# Tuning a nanobody against an acyl carrier protein

The chemical problem at this site was to cover exposed hydrophobic side chains while accommodating the acids and bases around them. Burying nonpolar surface is generally favorable, but taking water away from a charge is costly unless a polar partner replaces it. The target was an acyl carrier protein from Alphaproteobacteria.

Target sequence: MSADSETSQEPVAEGAKAAAKPLPSRAVIDETLRSILVDVLGLDADDVETFDRDTGLFGELPELDSMAVAGLLTEIEDRLEIVIEDDEVDGEMLETFGGLMDFIETKTLLD

Starting nanobody: EVQLVESGGGLVQAGGSLRLSCAASGFTFSNSVTYWYRQAPGKQRVVVASIFSFGLTLYSNSVKGRFTISRDNAKNTVYLQMNSLKPEDTAVYYCAREYYDDDEYYLHWGQGTQVTVSS

This is the structural model for those sequences.
């Protein structure tokens, strides 16, 4: 049973906390983003596998400089089949792995 | 305990406006995304607007330019200002919050508020 992404088969959720596993689309996005970081930035795949929400990206990873950001965003658009408009790019979305994941997930969820 | 309570729904004529509120308690918005979903009769629940912890807002193409999501951190409340409403906007609107705790992502839902736009 899904947690309400593509398959809204569940009844209306109450305002109580509901524990859930990561949504299937978020898990696919997560795997894809880690692969993009490896491919674009040349990072060690084992190191990227350890990234968590708070892992610093822009400003923390020397491999992710201002020039590399353009390549990263282009690859994200290409592999995840989203369009990132210039006015949607925010420096804070690139500060952490979690922030970038949140941005990508939201772009895939929007109607 | 986390609670999300929507209000502000109702019946409105096409071209009209409504403002929905989502009052939150039991959490802060420090590492979460807040969404407005809607579910039209017979349809799947879809995201129409979002606001990130860092303030960025994103909208679906169907509502861009007509709807505005905003947040008042002092009141711990998220709003959806809906202008130029169309019959196609008729749906139950849900406030939802995705947050991260203990290496897991969680989704909290409000109860929903009905919006009906008559032609």
């Amino acid at each position: 049973m899904s947690a309400d992404s593509e398959t809204s088969q569940e009844p209306v959720a109450e305002g109580a906390k509901a524990a859930a596993k990561p949504l299937p689309s978020r898990a696919v996005i997560d795997e894809t983003l880690r692969s993009i970081l490896v491919d674009v930035l040349g990072l060690d795949a084992d190191d990227v596998e350890t990234f968590d929400r708070d892992t610093g990206l822009f400003g923390e990873l020397p491999e992710l400089d201002s020039m590399a950001v353009a390549g990263l965003l282009t690859e994200i658009e290409d592999r995840l089949e989203i369009v990132i408009e210039d006015d949607e790019v925010d420096g804070e979305m690139l500060e952490t792995f979690g922030g970038l994941m949140d941005f990508i997930e939201t772009k895939t969820l929007l109607d | 305990e986390v609670q999300l309570v929507e209000s502000g729904g109702g019946l409105v004529q096409a071209g009209g406006s409504l403002r929905l509120s989502c009052a939150a308690s039991g959490f802060t918005f420090s590492n979460s995304v807040t969404y407005w979903y809607r579910q039209a009769p017979g349809k799947q629940r879809v995201v129409v607007a979002s606001i990130f912890s860092f303030g960025l807002t994103l909208y679906s193409n169907s509502v861009k330019g007509r709807f505005t999501i905003s947040r008042d951190n002092a009141k711990n409340t998220v709003y959806l200002q809906m202008n130029s409403l169309k019959p196609e906007d008729t749906a139950v609107y849900y406030c939802a919050r995705e947050y991260y705790d203990d290496d897991e992502y969680y989704l909290h839902w409000g109860q929903g508020t009905q919006v009906t736009v008559s032609s």

All structures and binding effects here were computed by a model, not measured. Numbering runs sequentially along each chain and follows no antibody scheme.

In the starting complex, the binder's V33, Y35, V47, F52, L56 and L58 lay against the target helix bearing D102, F103, T106, L109 and L110. Binder F54 touched target E92 and M93, while CDR3 reached target R26 and R53. A script chose the substitutions, and each mutant was built on and compared with the best design so far, the incumbent.

## 1. F52T

F52T left predicted binding about where it was. This CDR2 phenylalanine had covered target D102, F103 and T106, whereas threonine reached only D102. The pose shifted: binder Y35 moved its hydrogen bond from target T106 to E105, and binder S53 gained one to target R53. Binder L58 and Y100 lost touch with target L110 and R53, respectively. The new polar contacts may have offset the lost packing, but the substitution was not kept.

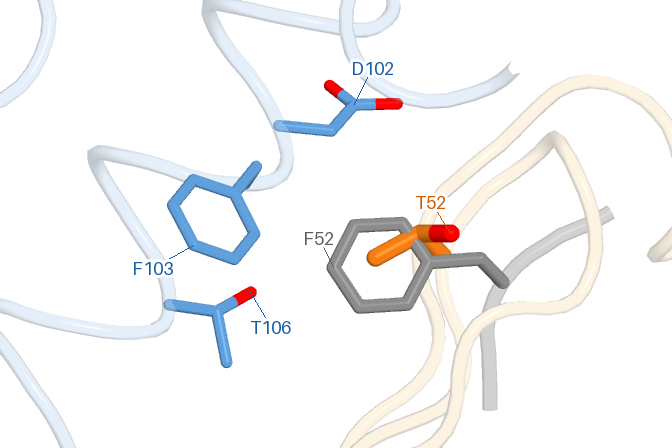
F52T beside target D102, F103 and T106, with the old side chain gray, the new one orange and target residues blue. Each close-up shows one of several predicted models, with close polar atoms joined by dashes; the discussion ignores those that don't recur across predictions.

## 2. F54P

After F54P, the binder was predicted to bind far more loosely. The CDR2 ring had rested against target E92 and M93, and the mutant could not be placed reliably. Proline both removes the aromatic surface and restricts the backbone, so either effect could have been responsible.

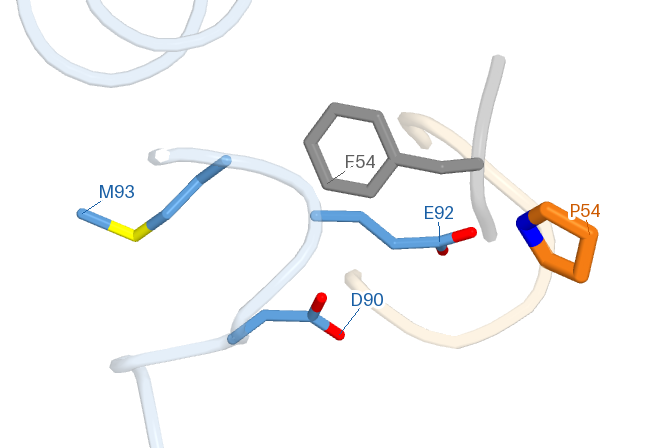
F54P overlaid on the earlier pose, near target D90, E92 and M93.

## 3. Y35H

With Y35H, the binder was expected to bind much worse. In CDR1, tyrosine had hydrogen-bonded to target T106 and packed against T106 and L109. No trustworthy pose emerged for histidine, which can also form hydrogen bonds but may have been too short and polar to do both jobs.

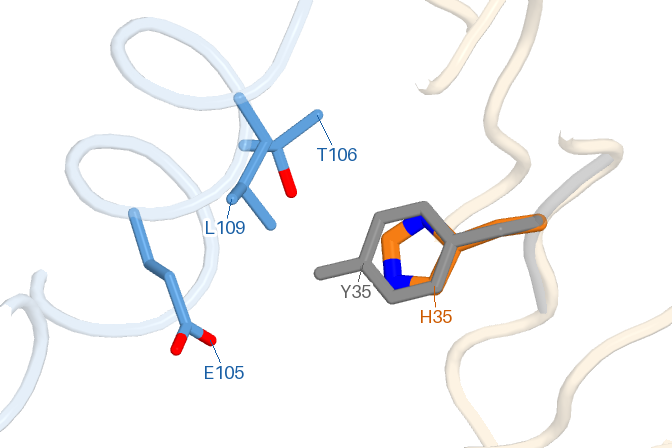
Y35H overlaid on the earlier pose, near target E105, T106 and L109.

## 4. L58Y

L58Y sent predicted binding sharply down. This CDR2 leucine had nestled among target E88, F103, T106, K107 and L110. The mutant's placement was uncertain, but a long, rigid ring tipped with a hydroxyl plausibly fitted that space poorly.

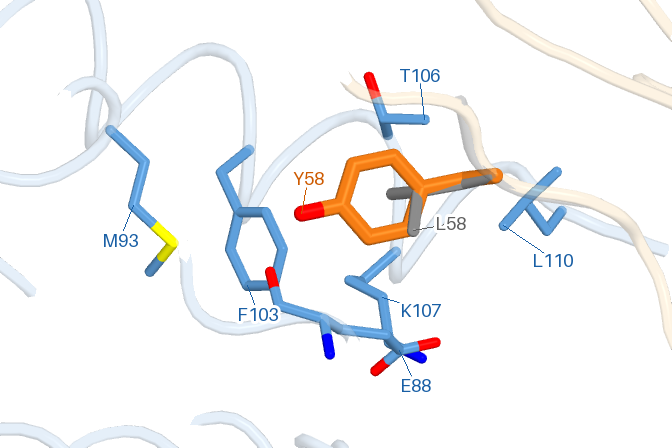
L58Y overlaid on the earlier pose, among target E88, F103, T106, K107 and L110.

## 5. Y35T

After Y35T, modelled binding was far weaker, again without a dependable pose. Threonine kept a hydroxyl but held it much closer to the backbone, probably out of reach of target T106, and offered no ring to target L109. Together with histidine, it suggested that this position needed tyrosine's length as well as its polarity.

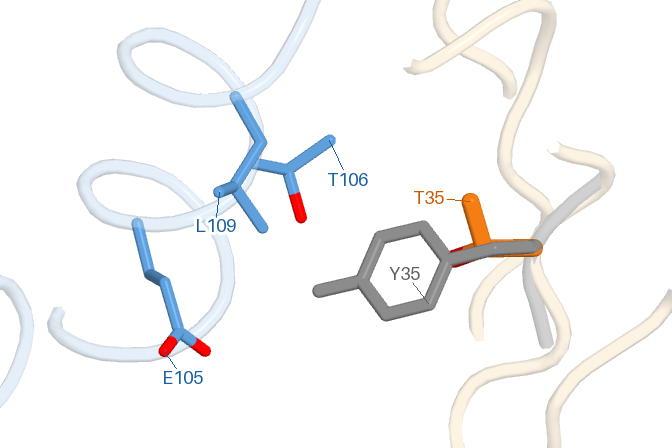
Y35T overlaid on the earlier pose, beside target E105, T106 and L109.

## 6. V33T

With V33T, the binder was expected to bind worse. The CDR1 valine had leaned on target D102. The mutant adopted a different pose, in which threonine touched and hydrogen-bonded to target S66. The two side chains are nearly the same size, so added polarity was the likelier cause, and the new hydrogen bond did not make up for leaving the original arrangement.

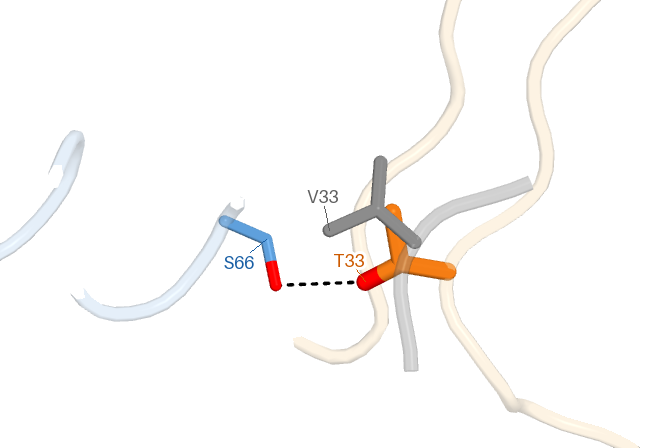
V33T near target S66, with the old binder overlaid on the new pose.

## 7. L58H

L58H brought a large drop in predicted binding. No reliable pose replaced leucine's packing around target F103, T106 and L110. Histidine is smaller than tyrosine but still flat and polar, which may have suited this largely nonpolar surface no better.

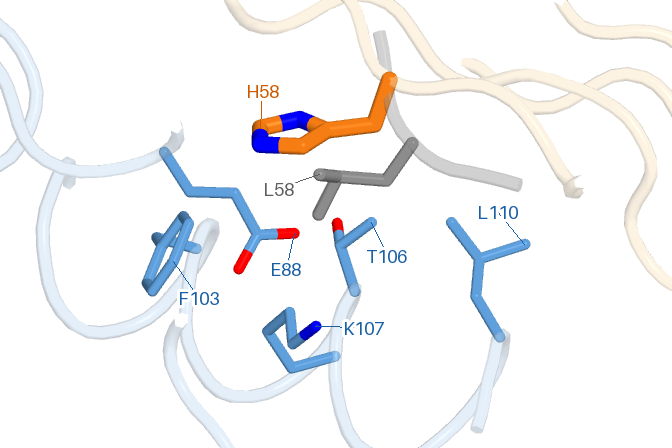
L58H among target E88, F103, T106, K107 and L110.

## 8. Y105F

After Y105F, the binder was predicted to hold on more loosely. This CDR3 tyrosine had hydrogen-bonded to target R26 and R53 while lying against R26. The mutant could not be positioned with confidence. Since only the hydroxyl was removed, those hydrogen bonds probably helped anchor the starting pose.

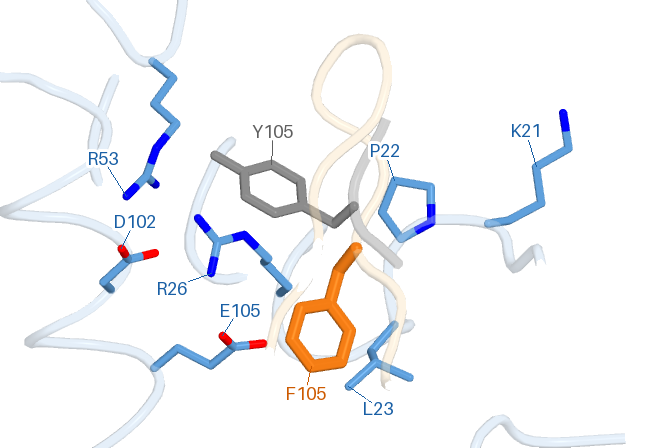
Y105F overlaid on the earlier pose, with target residues including R26 and R53.

## 9. Y99E

With Y99E, the binder was expected to bind about equally well. The CDR3 tyrosine had only grazed target K17, and glutamate found no lasting partner in the shifted pose. Little seemed to be lost or gained, and the incumbent stayed.

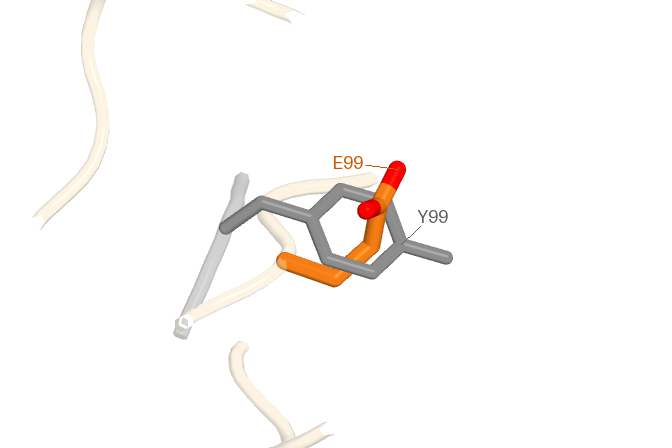
Y99E with the old binder overlaid on the new pose and no target residue close enough to draw.

## 10. Y106H

Y106H lowered predicted binding. This CDR3 tyrosine had merely brushed target A18 and A20, and histidine made no steady contact, so the cost was probably indirect. As the pose shifted, binder Y105 lost its hydrogen bond to target R26, while binder Y100 began to pack against and hydrogen-bond to that arginine.

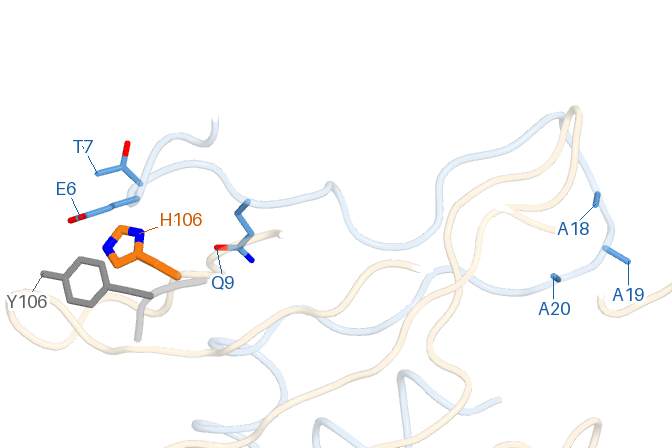
Y106H near target residues including A18, A19 and A20.

## 11. L58F

After L58F, modelled binding was much weaker, with no credible pose. Phenylalanine is hydrophobic, so polarity alone could not explain the losses at this position. All the rings tried here fared badly, suggesting that the space beside target F103 and T106 favored leucine's branched, aliphatic shape.

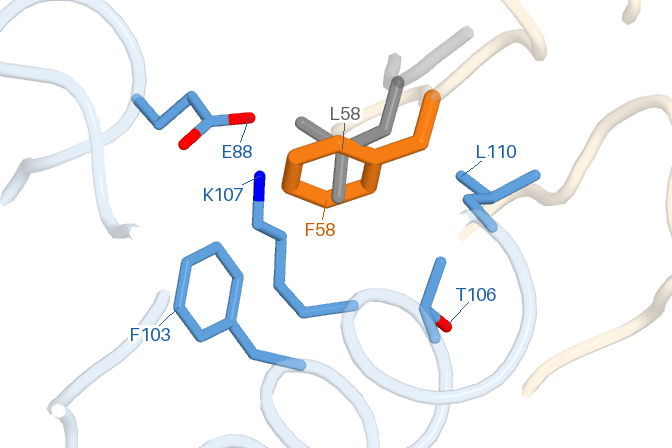
L58F among target E88, F103, T106, K107 and L110.

## 12. L56N/Y105R

With L56N/Y105R, the binder was expected to bind worse. In CDR2, position 56 traded packing against target F103 for a hydrogen bond to target D90. In CDR3, position 105 gave up target R26 and R53 for a salt bridge with target E105. The pose shifted, bringing binder Y100 against target R26. The new contacts apparently did not repay the old ones, although neither substitution could be blamed alone.

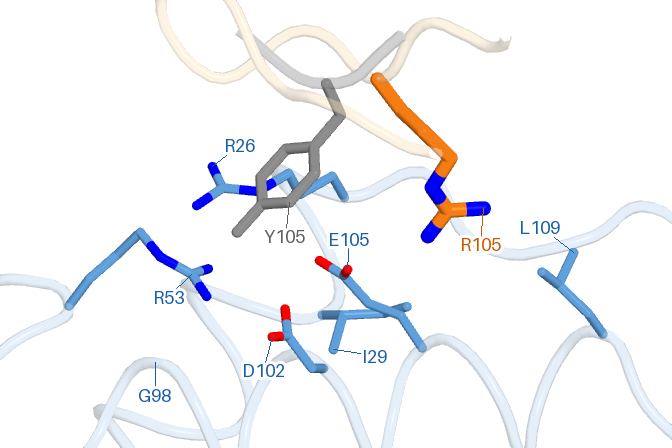
Y105R with target residues including R26, R53 and E105.

## 13. Y100L

Y100L left predicted binding essentially unchanged. The CDR3 tyrosine had lain against target R53, whereas leucine made no persistent contact after a shift in pose. That packing seemed to contribute little in this setting, and the starting design remained the incumbent.

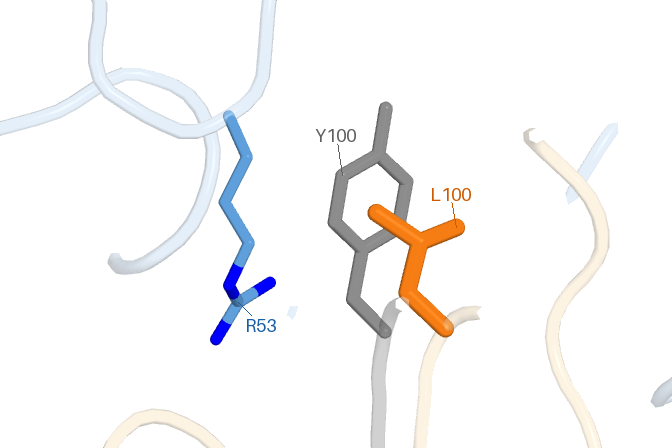
Y100L near target R53, with the old binder overlaid on the new pose.

## 14. F52L/D102P

After F52L/D102P, the binder was predicted to bind far more tightly, and this mutant became the incumbent. Leucine kept phenylalanine's contacts with target D102, F103 and T106. The binder's own residue 102, in CDR3, had no steady target contact as either aspartate or proline. The pose shifted, and binder L58 lost touch with target L110.

These contacts did not explain the gain. Leucine may have fitted the helix better, while proline may have stiffened CDR3 or helped by removing a negative charge near an acidic target. Neither substitution was tested alone.

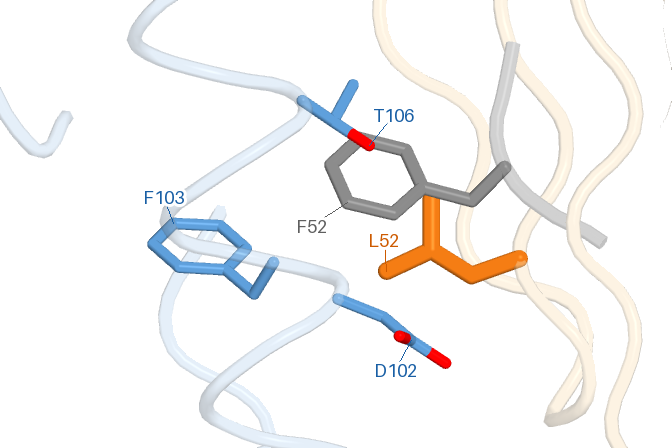
F52L against target D102, F103 and T106.

## 15. E98D

With E98D, the binder was expected to bind better, and the substitution was carried forward. In the incumbent, this CDR3 glutamate no longer made its original salt bridge with target R26, yet still sat near the like charge of target E105. Aspartate restored the bridge, though E105 remained close.

In the shifted pose, binder Y99 gained a backbone hydrogen bond to target R26 and packing against target R53, and binder Y100 hydrogen-bonded to target D30. The shorter acid may have drawn the neighboring loop residues onto the target.

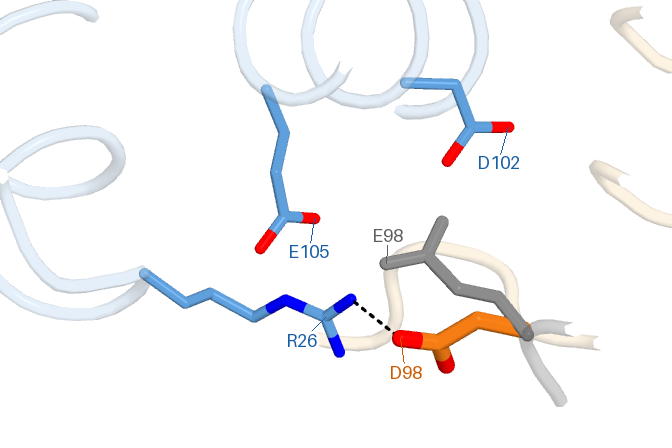
E98D near target R26, D102 and E105.

## 16. L52F/L56F

L52F/L56F cut predicted binding steeply. The restored F52 touched the same target residues as leucine had, while F56 kept target E88 but exchanged F103 for D90. The pose moved, separating binder F54 from target G99 and breaking the hydrogen bonds from binder Y99 to target R26 and from binder Y100 to target R34. Extra bulk in CDR2 may have displaced CDR3, though the share of each ring was unknown.

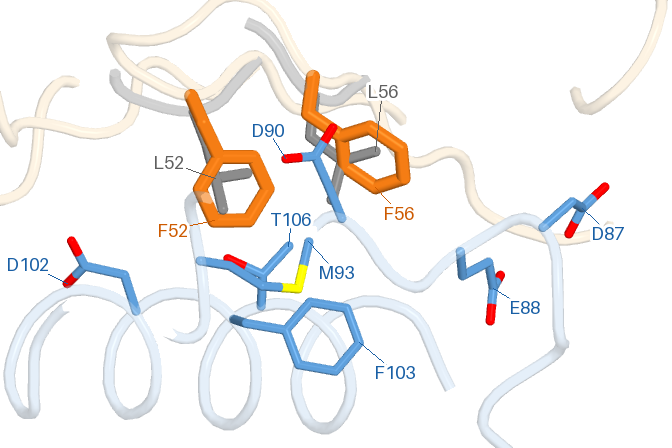
L52F/L56F near target E88, D90, D102, F103 and T106, with the old binder overlaid on the new pose.

## 17. Y99R

After Y99R, modelled binding was tighter, giving a new incumbent. Arginine retained the backbone hydrogen bond to target R26 and the packing against target R53, despite bringing a like charge close to R53. The local contacts thus offered no clear explanation. Longer-range attraction to the acidic target was possible, although glutamate here had carried no evident penalty in the earlier pose.

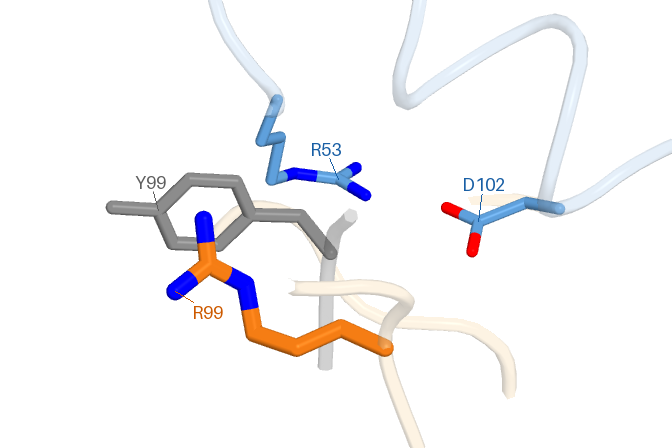
Y99R beside target R53 and D102.

## 18. Y100F

With Y100F, the binder was expected to bind worse, so tyrosine stayed. By now Y100 packed against target R26, D30, R53, F97, G98 and M101. Its side chain hydrogen-bonded to target D30 and R34, and its backbone to target R53 and D102. Phenylalanine only packed against R53 and D102.

As the pose shifted, binder Y35 lost its hydrogen bond to target T106 and binder R99 left target R53, while binder Y105 settled against target R26. The hydroxyl probably held the ring in place. Leucine had been tolerated here before this network formed, a reminder that a position's importance can change with the pose.

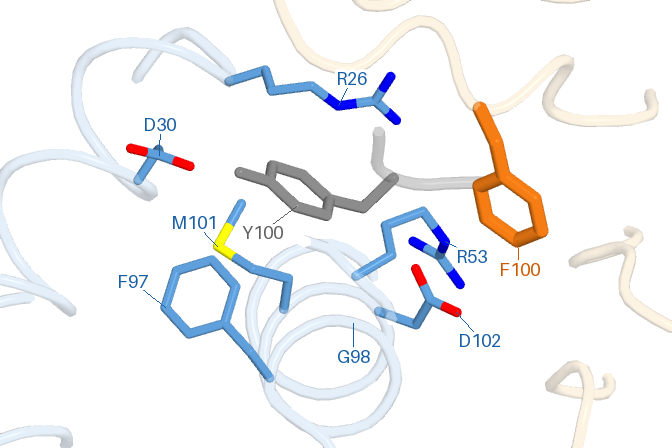
Y100F among target R26, D30, R53, F97, G98, M101 and D102.

## The resulting design and the target's preferences

The best design carried F52L/E98D/Y99R/D102P. It was predicted to bind far better than the start, with a confidently modelled interface.

Final sequence: EVQLVESGGGLVQAGGSLRLSCAASGFTFSNSVTYWYRQAPGKQRVVVASILSFGLTLYSNSVKGRFTISRDNAKNTVYLQMNSLKPEDTAVYYCARDRYDPDEYYLHWGQGTQVTVSS

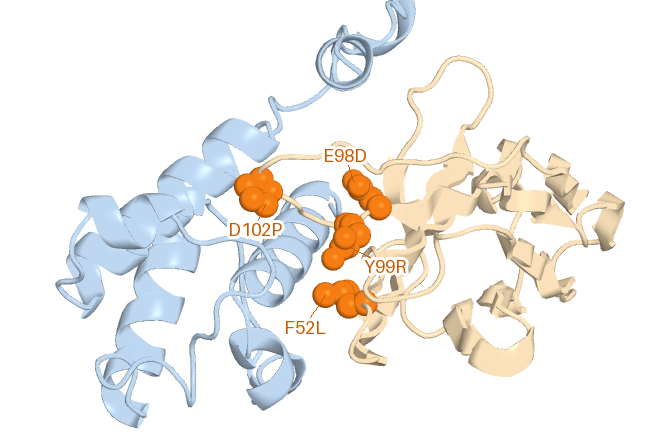
The whole final complex, with the target pale blue, the binder pale orange and side chains that differ from the start as orange spheres.

Along the target helix bearing F103 and T106, the predictions favored aliphatic packing from binder V33, L52, L56 and L58, with Y35 supplying both reach and a hydrogen bond. Binder F54 added an aromatic contact at target E92, M93 and G99. Framework V47 covered target L109 and L110 but was never varied.

At the charged patch, the predictions favored a short acid at binder position 98 for target R26, arginine at 99, and tyrosine at 100 for target D30 and R34. Binder P102 touched target D52 in the final model, but its benefit was seen only together with L52.

The changes to avoid, by these predictions, were rings at binder position 58, paired phenylalanines at 52 and 56, proline at 54, threonine at 33 and shorter side chains at 35. They also argued against removing a tyrosine hydroxyl while it was bonded to the target's charged residues, as Y105 was at the start and Y100 was at the end.